The target is a bacterial antibiotic biosynthesis monooxygenase: MIGCGLLIRVHARPGREHDVEGFLREGCALVEDEVGTAAWIALRVNCTTFGAFVAFAAEEDRRAHLMGRLTTALLDRSDELFVRPPTIERVDVLGAKLPEAGKRLSHLGDLGY

We started from this antibody Fv, numbered sequentially along each chain: VH: QVQLQESGPGLVKPSETLSLTCTVSGFSPGFVQVHWVRQAPGKGLEWLGVIALLDVTAYNTPFTSRLTISVDTSKNQFSLKLSSVTAADTAVYYCARQKEYAPDHWGQGTLVTVSS VL: EIVLTQSPDFQSVTPKEKVTITCRASQSIISNLHWYQQKPDQSPKLLIKHASTLVSGIPSRFSGSGSGTDFTLTINSLEAEDAATYYCQQQDAAIATFGQGTKLEIK

This is the structural model for those sequences.
Amino acid sequence: MIGCGLLIRVHARPGREHDVEGFLREGCALVEDEVGTAAWIALRVNCTTFGAFVAFAAEEDRRAHLMGRLTTALLDRSDELFVRPPTIERVDVLGAKLPEAGKRLSHLGDLGY
Amino acid sequence: QVQLQESGPGLVKPSETLSLTCTVSGFSPGFVQVHWVRQAPGKGLEWLGVIALLDVTAYNTPFTSRLTISVDTSKNQFSLKLSSVTAADTAVYYCARQKEYAPDHWGQGTLVTVSS
Amino acid sequence: EIVLTQSPDFQSVTPKEKVTITCRASQSIISNLHWYQQKPDQSPKLLIKHASTLVSGIPSRFSGSGSGTDFTLTINSLEAEDAATYYCQQQDAAIATFGQGTKLEIK
């Protein structure tokens, strides 16, 4: 059951737009081992603006994600990829409609950790 | 350029609360992970905890009941509070910024002595 | 919880010799292992990140190797200034653990 989430917005540096898109496509692999992360939804808003919505059952799961590998990678690459720091907001989820438990989705091979 | 500098009282009485600040420059304090590490005289490095994005913290297990790490982004300051100190808490305390999964810039450390 | 065990705890070494320090993790950390040098009364200094990547500004006589659970720091042709304590550290996302340290002294 989805109770809370994170709204993420990033703005690519000129010339790094495809790199930002690639990073977000690979992000699924970085959260694959996070049992408490119920959904990772990467978004292109326009040609320079990207984002993600991350969903969790509880605040404890959101805390774990913020300590996790995807968040660390996002911060570590922020100066390289983005014109300014990502906007990251805690949100309460008022309602959700998701497919029933589906197969794990991975866009990448083994990334290691 | 990245700089971190710890500061605090130097001497703390047993049972009181140890309070330290880490003043930073050269990076945005709200979008970085900062670790606190201590080293008792003649001993190894002991990881205390970290503060990460959106003020999320994690603490080394022995310290979970006594340790609070926080940030004030308007002052470029990270803070550590350790309650109920004993002589065993005498150490040099470091703050360190993380980049690429490793603490890469360290402050010079500040000695805190717990003594009556 | 990941435990890092370094070996040896102490080593007395001669200048220009090759020195090898090991770090073993209690479970696989792939290559998320970093090496630090700490000289007396100084803060730790990052030498090697991600098991084998030499940090900019660190002399090339330092190298790191290993993956999984067994890691090695090597100092080729030791110099007197390399007398220090060396720590391995694992970092999986935000959580960190240090080894107990290896002290090198010059004979």
């Amino acid at each position: 059951m989805i109770g809370c989430g994170l709204l993420i917005r990033v703005h690519a540096r000129p010339g790094r737009e495809h790199d930002v898109e690639g990073f977000l496509r690979e992000g699924c692999a970085l959260v694959e081992d996070e049992v408490g992360t119920a959904a990772w939804i990467a978004l292109r808003v326009n040609c320079t603006t990207f984002g993600a919505f991350v969903a969790f059952a509880a605040e404890e799961d959101r805390r774990a994600h913020l300590m996790g590998r995807l968040t660390t990678a996002l911060l570590d690459r922020s100066d390289e990829l983005f014109v300014r720091p990502p906007t990251i907001e805690r949100v309460d989820v008022l309602g959700a409609k998701l497919p029933e438990a589906g197969k794990r989705l991975s866009h990448l091979g083994d990334l290691g950790y | 350029q990245v700089q971190l500098q710890e500061s605090g009282p130097g001497l703390v009485k047993p049972s009181e609360t140890l309070s330290l600040t880490c003043t930073v420059s050269g990076f945005s304090p709200g979008f970085v992970q900062v670790h606190w590490v201590r080293q008792a005289p003649g001993k190894g490095l002991e990881w205390l905890g970290v503060i990460a994005l959106l003020d999320v913290t994690a603490y080394n297990t022995p310290f979970t009941s006594r340790l609070t790490i926080s940030v004030d982004t308007s002052k470029n300051q990270f803070s550590l509070k350790l309650s109920s100190v004993t002589a065993a808490d005498t150490a040099v305390y470091y703050c360190a910024r993380q980049k690429e999964y490793a603490p890469d810039h360290w402050g010079q450390g500040t000695l805190v002595t717990v003594s009556s | 919880e990941i435990v890092l065990t370094q070996s040896p705890d102490f080593q007395s070494v001669t200048p220009k010799e090759k020195v090898t320090i090991t770090c073993r993790a209690s479970q696989s950390i792939i290559s998320n292992l970093h090496w630090y040098q700490q000289k007396p009364d100084q803060s730790p200094k990052l030498l090697i990140k991600h098991a084998s990547t030499l940090v900019s500004g660190i002399p090339s006589r330092f190298s790191g190797s290993g993956s999984g659970t067994d890691f090695t720091l090597t100092i080729n042709s030791l110099e007197a200034e390399d007398a220090a304590t060396y720590y391995c550290q694992q970092q999986d996302a935000a959580i960190a653990t240090f080894g107990q340290g290896t002290k090198l002294e010059i004979k």

The site was mostly helical. The antibody's second heavy-chain loop, CDR-H2, covered a hydrophobic patch formed by target Leu66, Met67, Leu75 and Ile88. Nearby, CDR-H3 met target Thr72 and Asp76, while the light-chain CDR-L3 lay along target Met67 to Arg69. Every structure and binding change here came from computation on predicted interfaces, and none was measured.

## Round 1: CDR-H1 and CDR-L3

The short version for heavy-chain Phe31→Gly + light-chain Ala93→Met: predicted binding was worse than for the starting design, which remained our reference, the best design so far. Phe31 had rested against target Leu75 and Pro85, and Ala93 against Gly68 and Arg69. The variant could not be placed reliably. Losing the aromatic ring was a plausible cost, though the methionine may also have mattered.

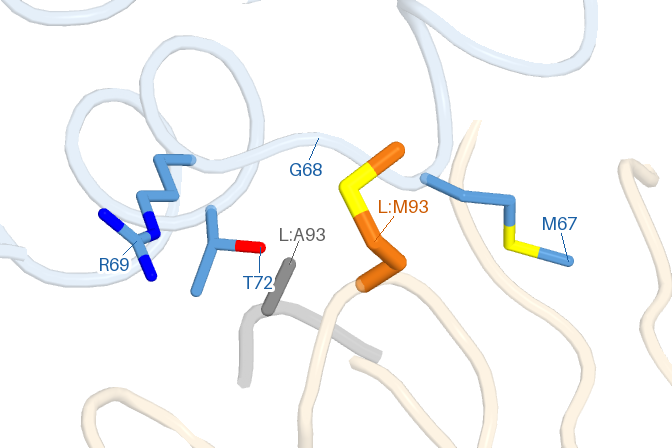
Light-chain Ala93→Met is laid onto the earlier pose, with the old side chain gray, the new one orange, and target Met67, Gly68, Arg69 and Thr72 blue. Here and below, any dashes link polar atoms that lie close in one sampled model; the discussion ignores those that don't recur across predictions.

## Round 2: Leucine in CDR-L1

Where light-chain Asn32→Leu was made, predicted affinity climbed, giving us a new reference. Asn32 had only grazed target Arg69, and leucine made no lasting contact. Elsewhere, heavy-chain Ala58 met target Met67, while light-chain Asp92 lost its salt bridge to Arg69. That trade did not clearly explain the gain.

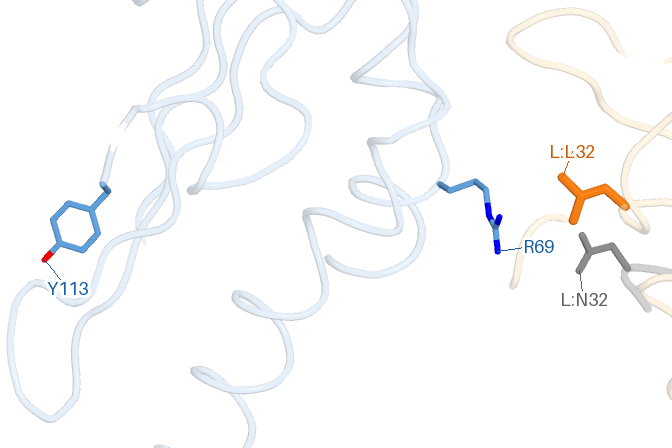
Light-chain Asn32→Leu is shown with target Arg69 and Tyr113.

## Round 3: Moving a charge

The heavy-chain Val56→Asp + Glu100→Asn variant fell far below the reference in modelled binding. Val56 had lain against target Arg63, Leu66 and Met67, and the backbone of Glu100 had hydrogen-bonded to Asp76. No dependable pose emerged. Burying a carboxylate beside leucine and methionine is usually costly, but the two substitutions were not separated.

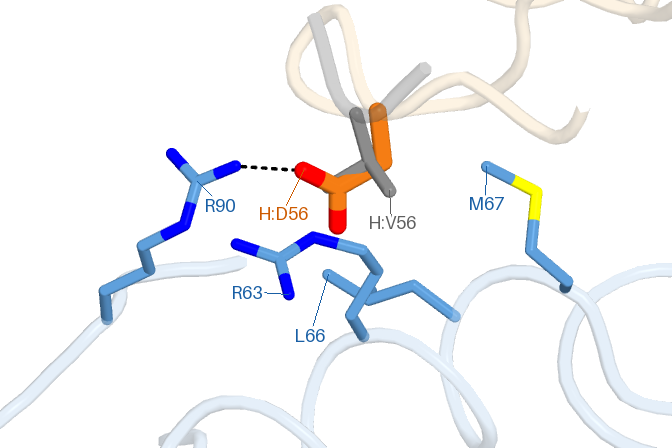
Heavy-chain Val56→Asp is shown with target Arg63, Leu66, Met67 and Arg90.

## Round 4: A ring in CDR-L3

For light-chain Ala93→Tyr, the prediction in brief was no real change in binding. Alanine had brushed target Met67, whereas tyrosine leaned on Arg69. Heavy-chain Tyr101 meanwhile stopped packing against that arginine, so one contact may simply have replaced another. The reference stood.

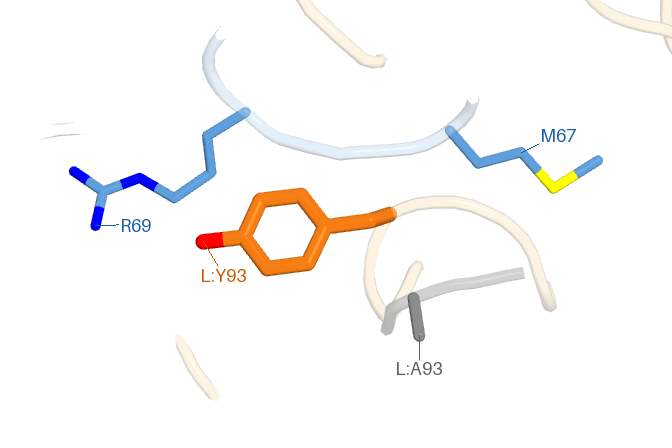
Light-chain Ala93→Tyr appears with target Met67 and Arg69, the old binder laid onto the new pose.

## Round 5: CDR-H2 and CDR-H3

With heavy-chain Leu53→Trp + Tyr101→Glu, computed affinity dropped steeply. Leu53 had nestled among target Leu66, Leu75 and Ile88, while Tyr101 had touched Arg69 and Thr72 and hydrogen-bonded to the Arg69 backbone. The new pose was uncertain, so crowding by tryptophan and loss of the tyrosine ring both remained possible causes.

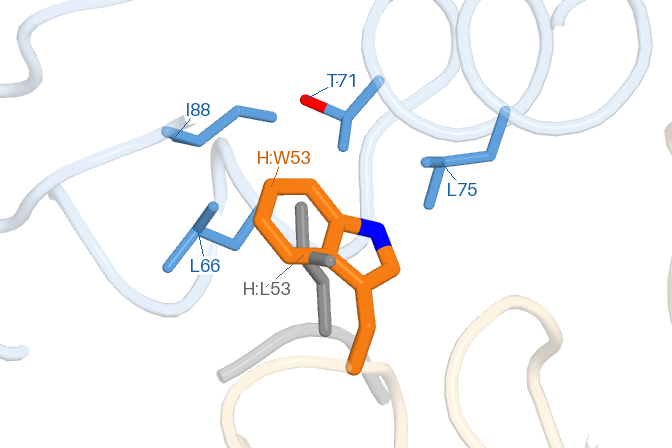
Heavy-chain Leu53→Trp is shown with target Leu66, Thr71, Leu75 and Ile88.

## Round 6: Methionine in CDR-H1

The heavy-chain Gln33→Met variant paralleled the reference in predicted binding and was not kept. Glutamine had been skimming target Leu66, Met67 and Thr72, and methionine settled against Thr72 and Leu75. However, heavy-chain Tyr101 lost its hold on target Arg69, perhaps cancelling the benefit.

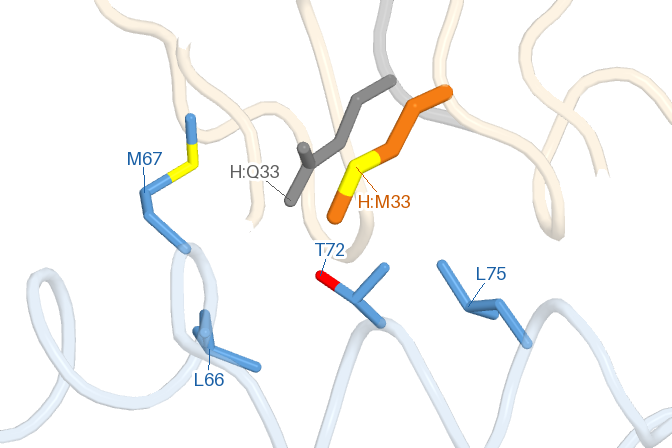
Heavy-chain Gln33→Met is shown with target Leu66, Met67, Thr72 and Leu75.

## Round 7: Larger residues in CDR-H2

The short version for heavy-chain Leu53→Trp + Val56→Ile: much worse predicted binding. Both original residues had sat on the hydrophobic patch, sharing target Leu66, and the variant found no convincing placement. Because both replacements were hydrophobic too, size or shape seemed the likelier problem. Tryptophan had now featured in two large losses, though never alone.

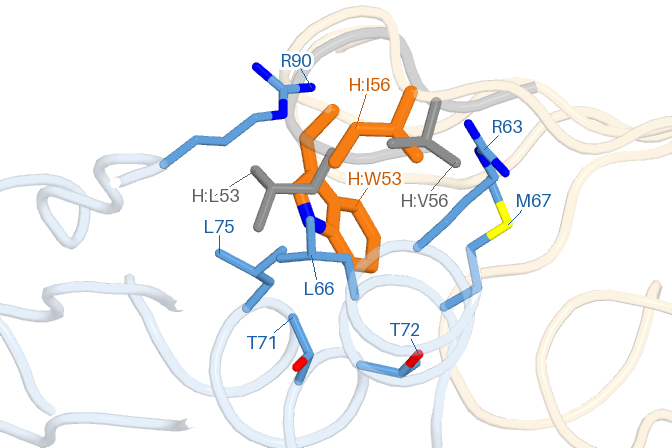
Heavy-chain Leu53→Trp + Val56→Ile appears with target residues including Arg63, Leu66, Met67 and Leu75.

## Round 8: Two leucines

Where heavy-chain Glu100→Leu + light-chain Ala93→Leu was made, expected affinity fell sharply. Glu100 had bonded to target Asp76 through its backbone, which leucine could in principle do too, and Ala93 had scarcely reached Met67. With no trustworthy new pose, the contacts left this loss unexplained.

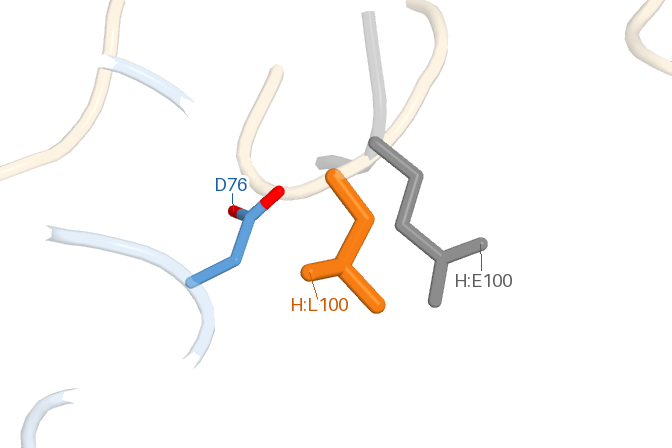
Heavy-chain Glu100→Leu is laid onto the earlier pose beside target Asp76.

## Round 9: Aspartate in CDR-H1

The heavy-chain Ser28→Asp variant outperformed the reference in modelled binding and replaced it. Serine had made no consistent contact, and aspartate only just reached target Pro85, in a loop at the edge of the site. So faint a touch offered little explanation.

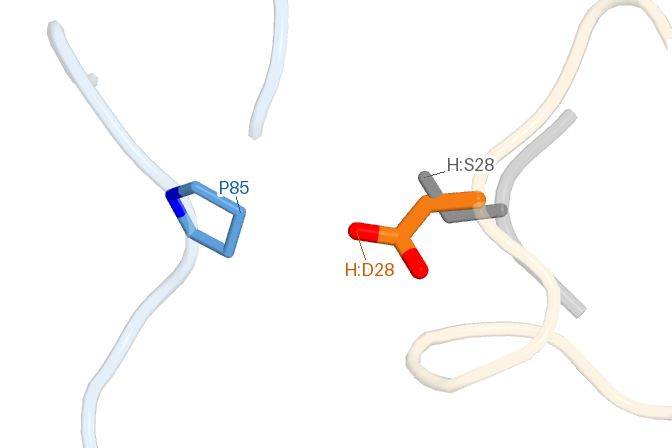
Heavy-chain Ser28→Asp is shown with target Pro85.

## Round 10: Neighbors in CDR-L3

For light-chain Ala93→Tyr + Ala94→Gly, the prediction was far better binding, and the pair entered the reference. Ala93 had lightly touched target Met67 and Gly68. Tyrosine now hydrogen-bonded to Glu34 and spread across Glu34, Ala64, Gly68 and Arg69. Position 94 loosened its contact with Met67, while heavy-chain Phe31 and Leu53 let go of target Pro86 and Thr71, respectively.

Remember that this tyrosine alone had changed little in an earlier reference. Glycine may have given the loop the freedom to seat the ring, although glycine was never tried by itself.

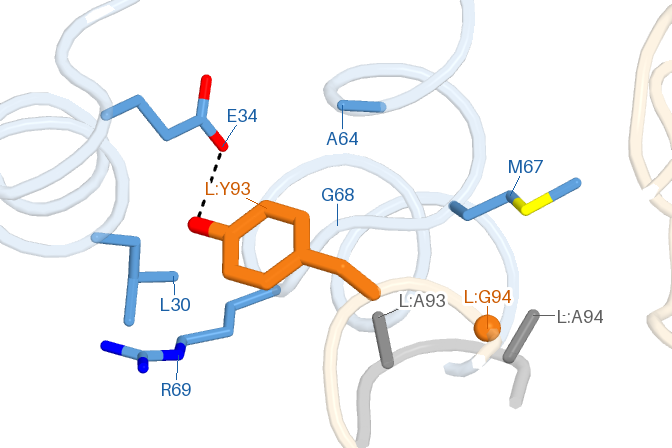
Light-chain Ala93→Tyr + Ala94→Gly appears with target residues including Glu34, Ala64, Met67, Gly68 and Arg69.

## Round 11: CDR-L1 and CDR-L3

With light-chain Ile30→Gly + Gln91→Val, predicted affinity was preserved, and the reference stayed. Glycine gave up the isoleucine's contact with target Arg69, while position 91 had no stable contact in either form. Heavy-chain Gln33 gained a hydrogen bond to target Thr72, possibly compensating.

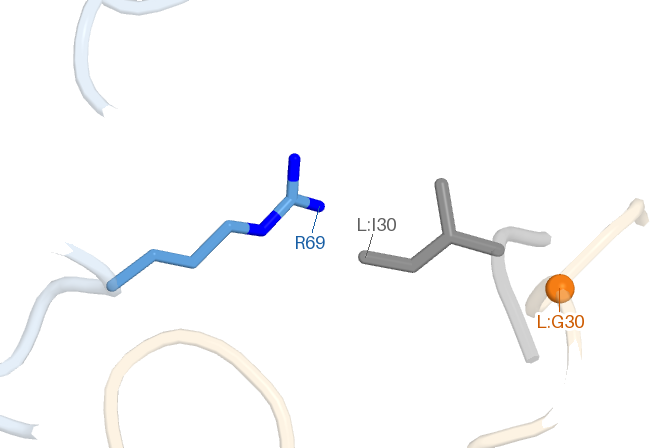
Light-chain Ile30→Gly is shown with target Arg69.

## Round 12: Two glycines

The heavy-chain Ala52→Gly + light-chain Ile30→Gly variant beat the reference in computed binding, and both substitutions were carried forward. Position 52 eased away from target Met67, as did heavy-chain Ala58, and position 30 lost Arg69. In exchange, heavy-chain Phe31, Gln33 and Leu53 picked up target Pro86, Leu75 and Thr71, respectively. Trimming side chains may have let the loops settle differently, but neither glycine could be credited alone.

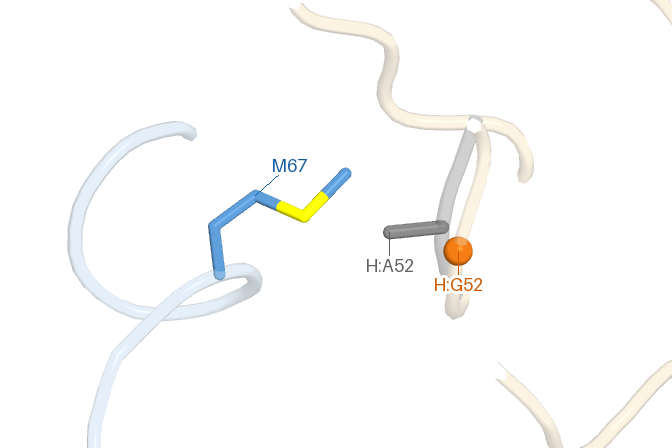
Heavy-chain Ala52→Gly is shown with target Met67.

## Round 13: Valine in CDR-L3

The short version for light-chain Gln91→Val: likely no change in binding, by prediction, and no new reference. Neither residue engaged the target steadily. The hydrogen bond from heavy-chain Gln33 to target Thr72 appeared again, apparently too little by itself to matter.

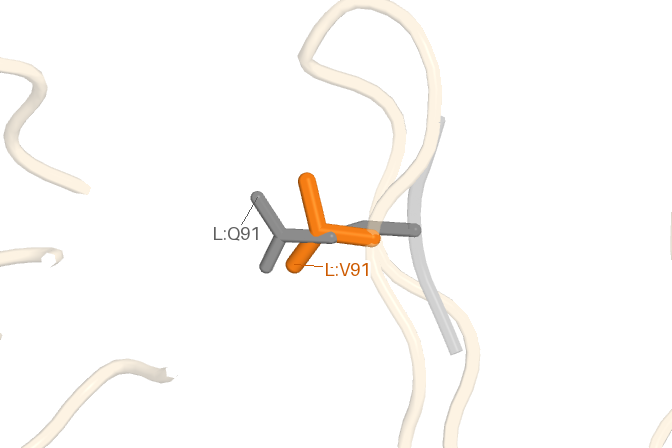
Light-chain Gln91→Val is shown with no target residue close enough to draw.

## Round 14: Neighbors in CDR-H3

Where heavy-chain Lys99→Tyr + Glu100→Lys was made, modelled affinity held about level, leaving the reference in place. Tyrosine lost the hydrogen bond from Lys99 to the backbone of target Asp76. Heavy-chain Leu53 also lost Leu75, and Tyr101 lost Arg69. Yet position 100 kept its bond to Asp76 despite the charge reversal, as a backbone bond can. A lysine near that acid may have offset the losses.

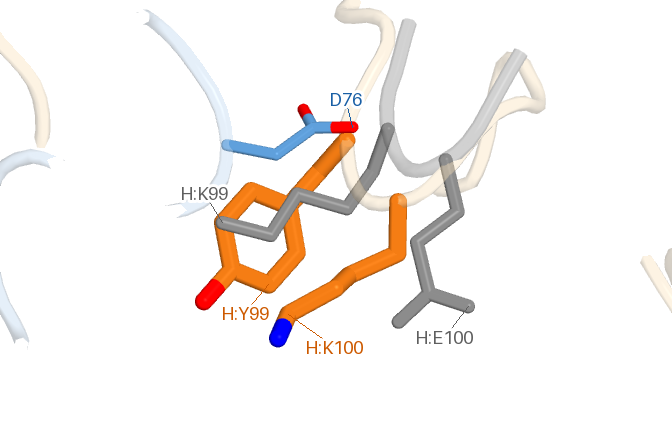
Heavy-chain Lys99→Tyr + Glu100→Lys is shown with target Asp76.

## Round 15: Aspartate in CDR-H3

The heavy-chain Lys99→Asp variant underperformed the reference in predicted binding. In place of a hydrogen bond to the backbone of target Asp76, it put a negative charge near that acidic residue. Since the previous round had tolerated losing the bond, albeit with a lysine next door, repulsion seemed a reasonable explanation.

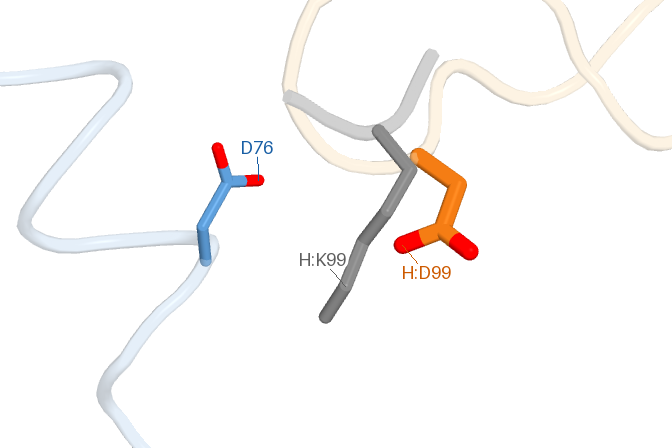
Heavy-chain Lys99→Asp is shown with target Asp76.

## Round 16: CDR-H1 and CDR-H2

For heavy-chain Val32→Leu + Leu54→Glu, the prediction was much weaker binding. Position 32 lost a glancing contact with target Leu75. Glu54 still touched Leu66 and kept the backbone hydrogen bond to Arg90, but it no longer packed against that arginine and formed no salt bridge. Nonpolar contact may suit this spot better than an opposite charge, though Leu32 could share the blame.

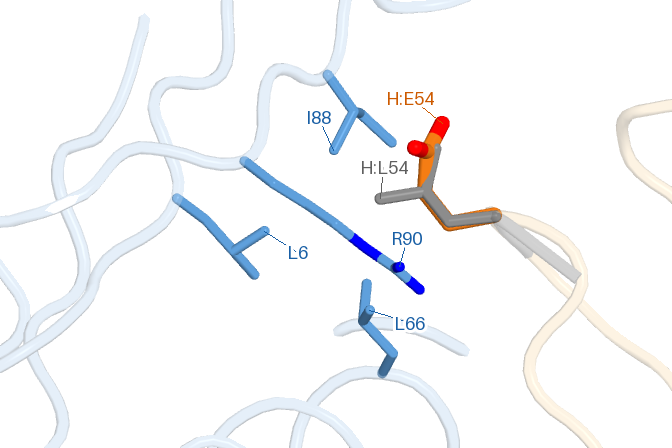
Heavy-chain Leu54→Glu is shown with target Leu6, Leu66, Ile88 and Arg90.

## Round 17: CDR-H3 and CDR-L3

With heavy-chain Pro103→Phe + light-chain Gln91→Val, predicted affinity rose, and the variant became the reference. Neither position held a target contact before or after. Heavy-chain Gln33 gained its bond to target Thr72, while Tyr101 lost Arg69. Valine alone had been neutral on the same reference, which pointed to phenylalanine, by itself or with valine. It may have supported the loops from within, but the target contacts did not show how.

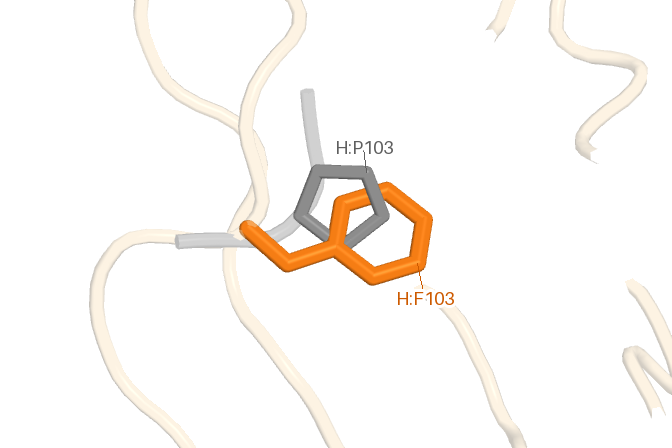
Heavy-chain Pro103→Phe is shown with no target residue close enough to draw.

## The resulting design

That variant was the best overall, with predicted binding far better than at the start: VH: QVQLQESGPGLVKPSETLSLTCTVSGFDPGFVQVHWVRQAPGKGLEWLGVIGLLDVTAYNTPFTSRLTISVDTSKNQFSLKLSSVTAADTAVYYCARQKEYAFDHWGQGTLVTVSS VL: EIVLTQSPDFQSVTPKEKVTITCRASQSIGSLLHWYQQKPDQSPKLLIKHASTLVSGIPSRFSGSGSGTDFTLTINSLEAEDAATYYCQQVDYGIATFGQGTKLEIK

It carried heavy-chain Ser28→Asp + Ala52→Gly + Pro103→Phe and light-chain Ile30→Gly + Asn32→Leu + Gln91→Val + Ala93→Tyr + Ala94→Gly, and its interface was predicted with confidence.

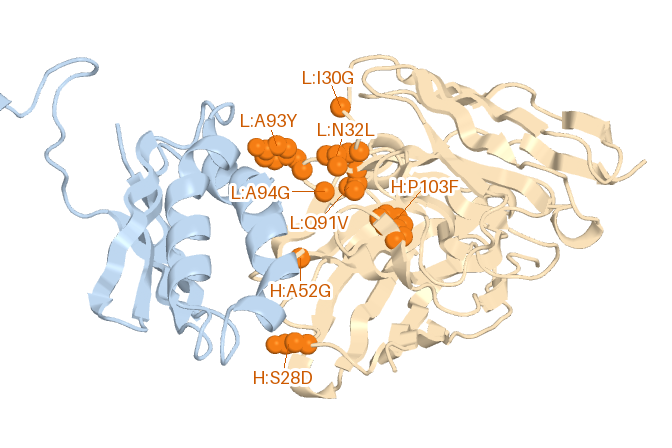
The whole final complex shows the target in pale blue, the binder in pale orange, and side chains that differ from the start as orange spheres.

So what did this target want? The predictions favored moderately sized aliphatic residues on the patch around target Leu66, Met67 and Leu75, supplied by heavy-chain Val50, Leu53, Leu54 and Val56, with aromatic Phe31 alongside. They also favored light-chain Tyr93, next to Gly94, reaching target Glu34. Around that core, light-chain Asp92 paired with target Arg69, heavy-chain Gln33 and Tyr101 met Thr72, and heavy-chain Lys99 and the Glu100 backbone bonded to Asp76. Several gains came from positions with little or no target contact.

The predictions argued against an acid at heavy-chain position 99. Less certainly, because the substitutions came in pairs, they also argued against removing the heavy-chain Phe31 or Tyr101 rings, and against bringing extra bulk or negative charge to the CDR-H2 residues on the hydrophobic patch.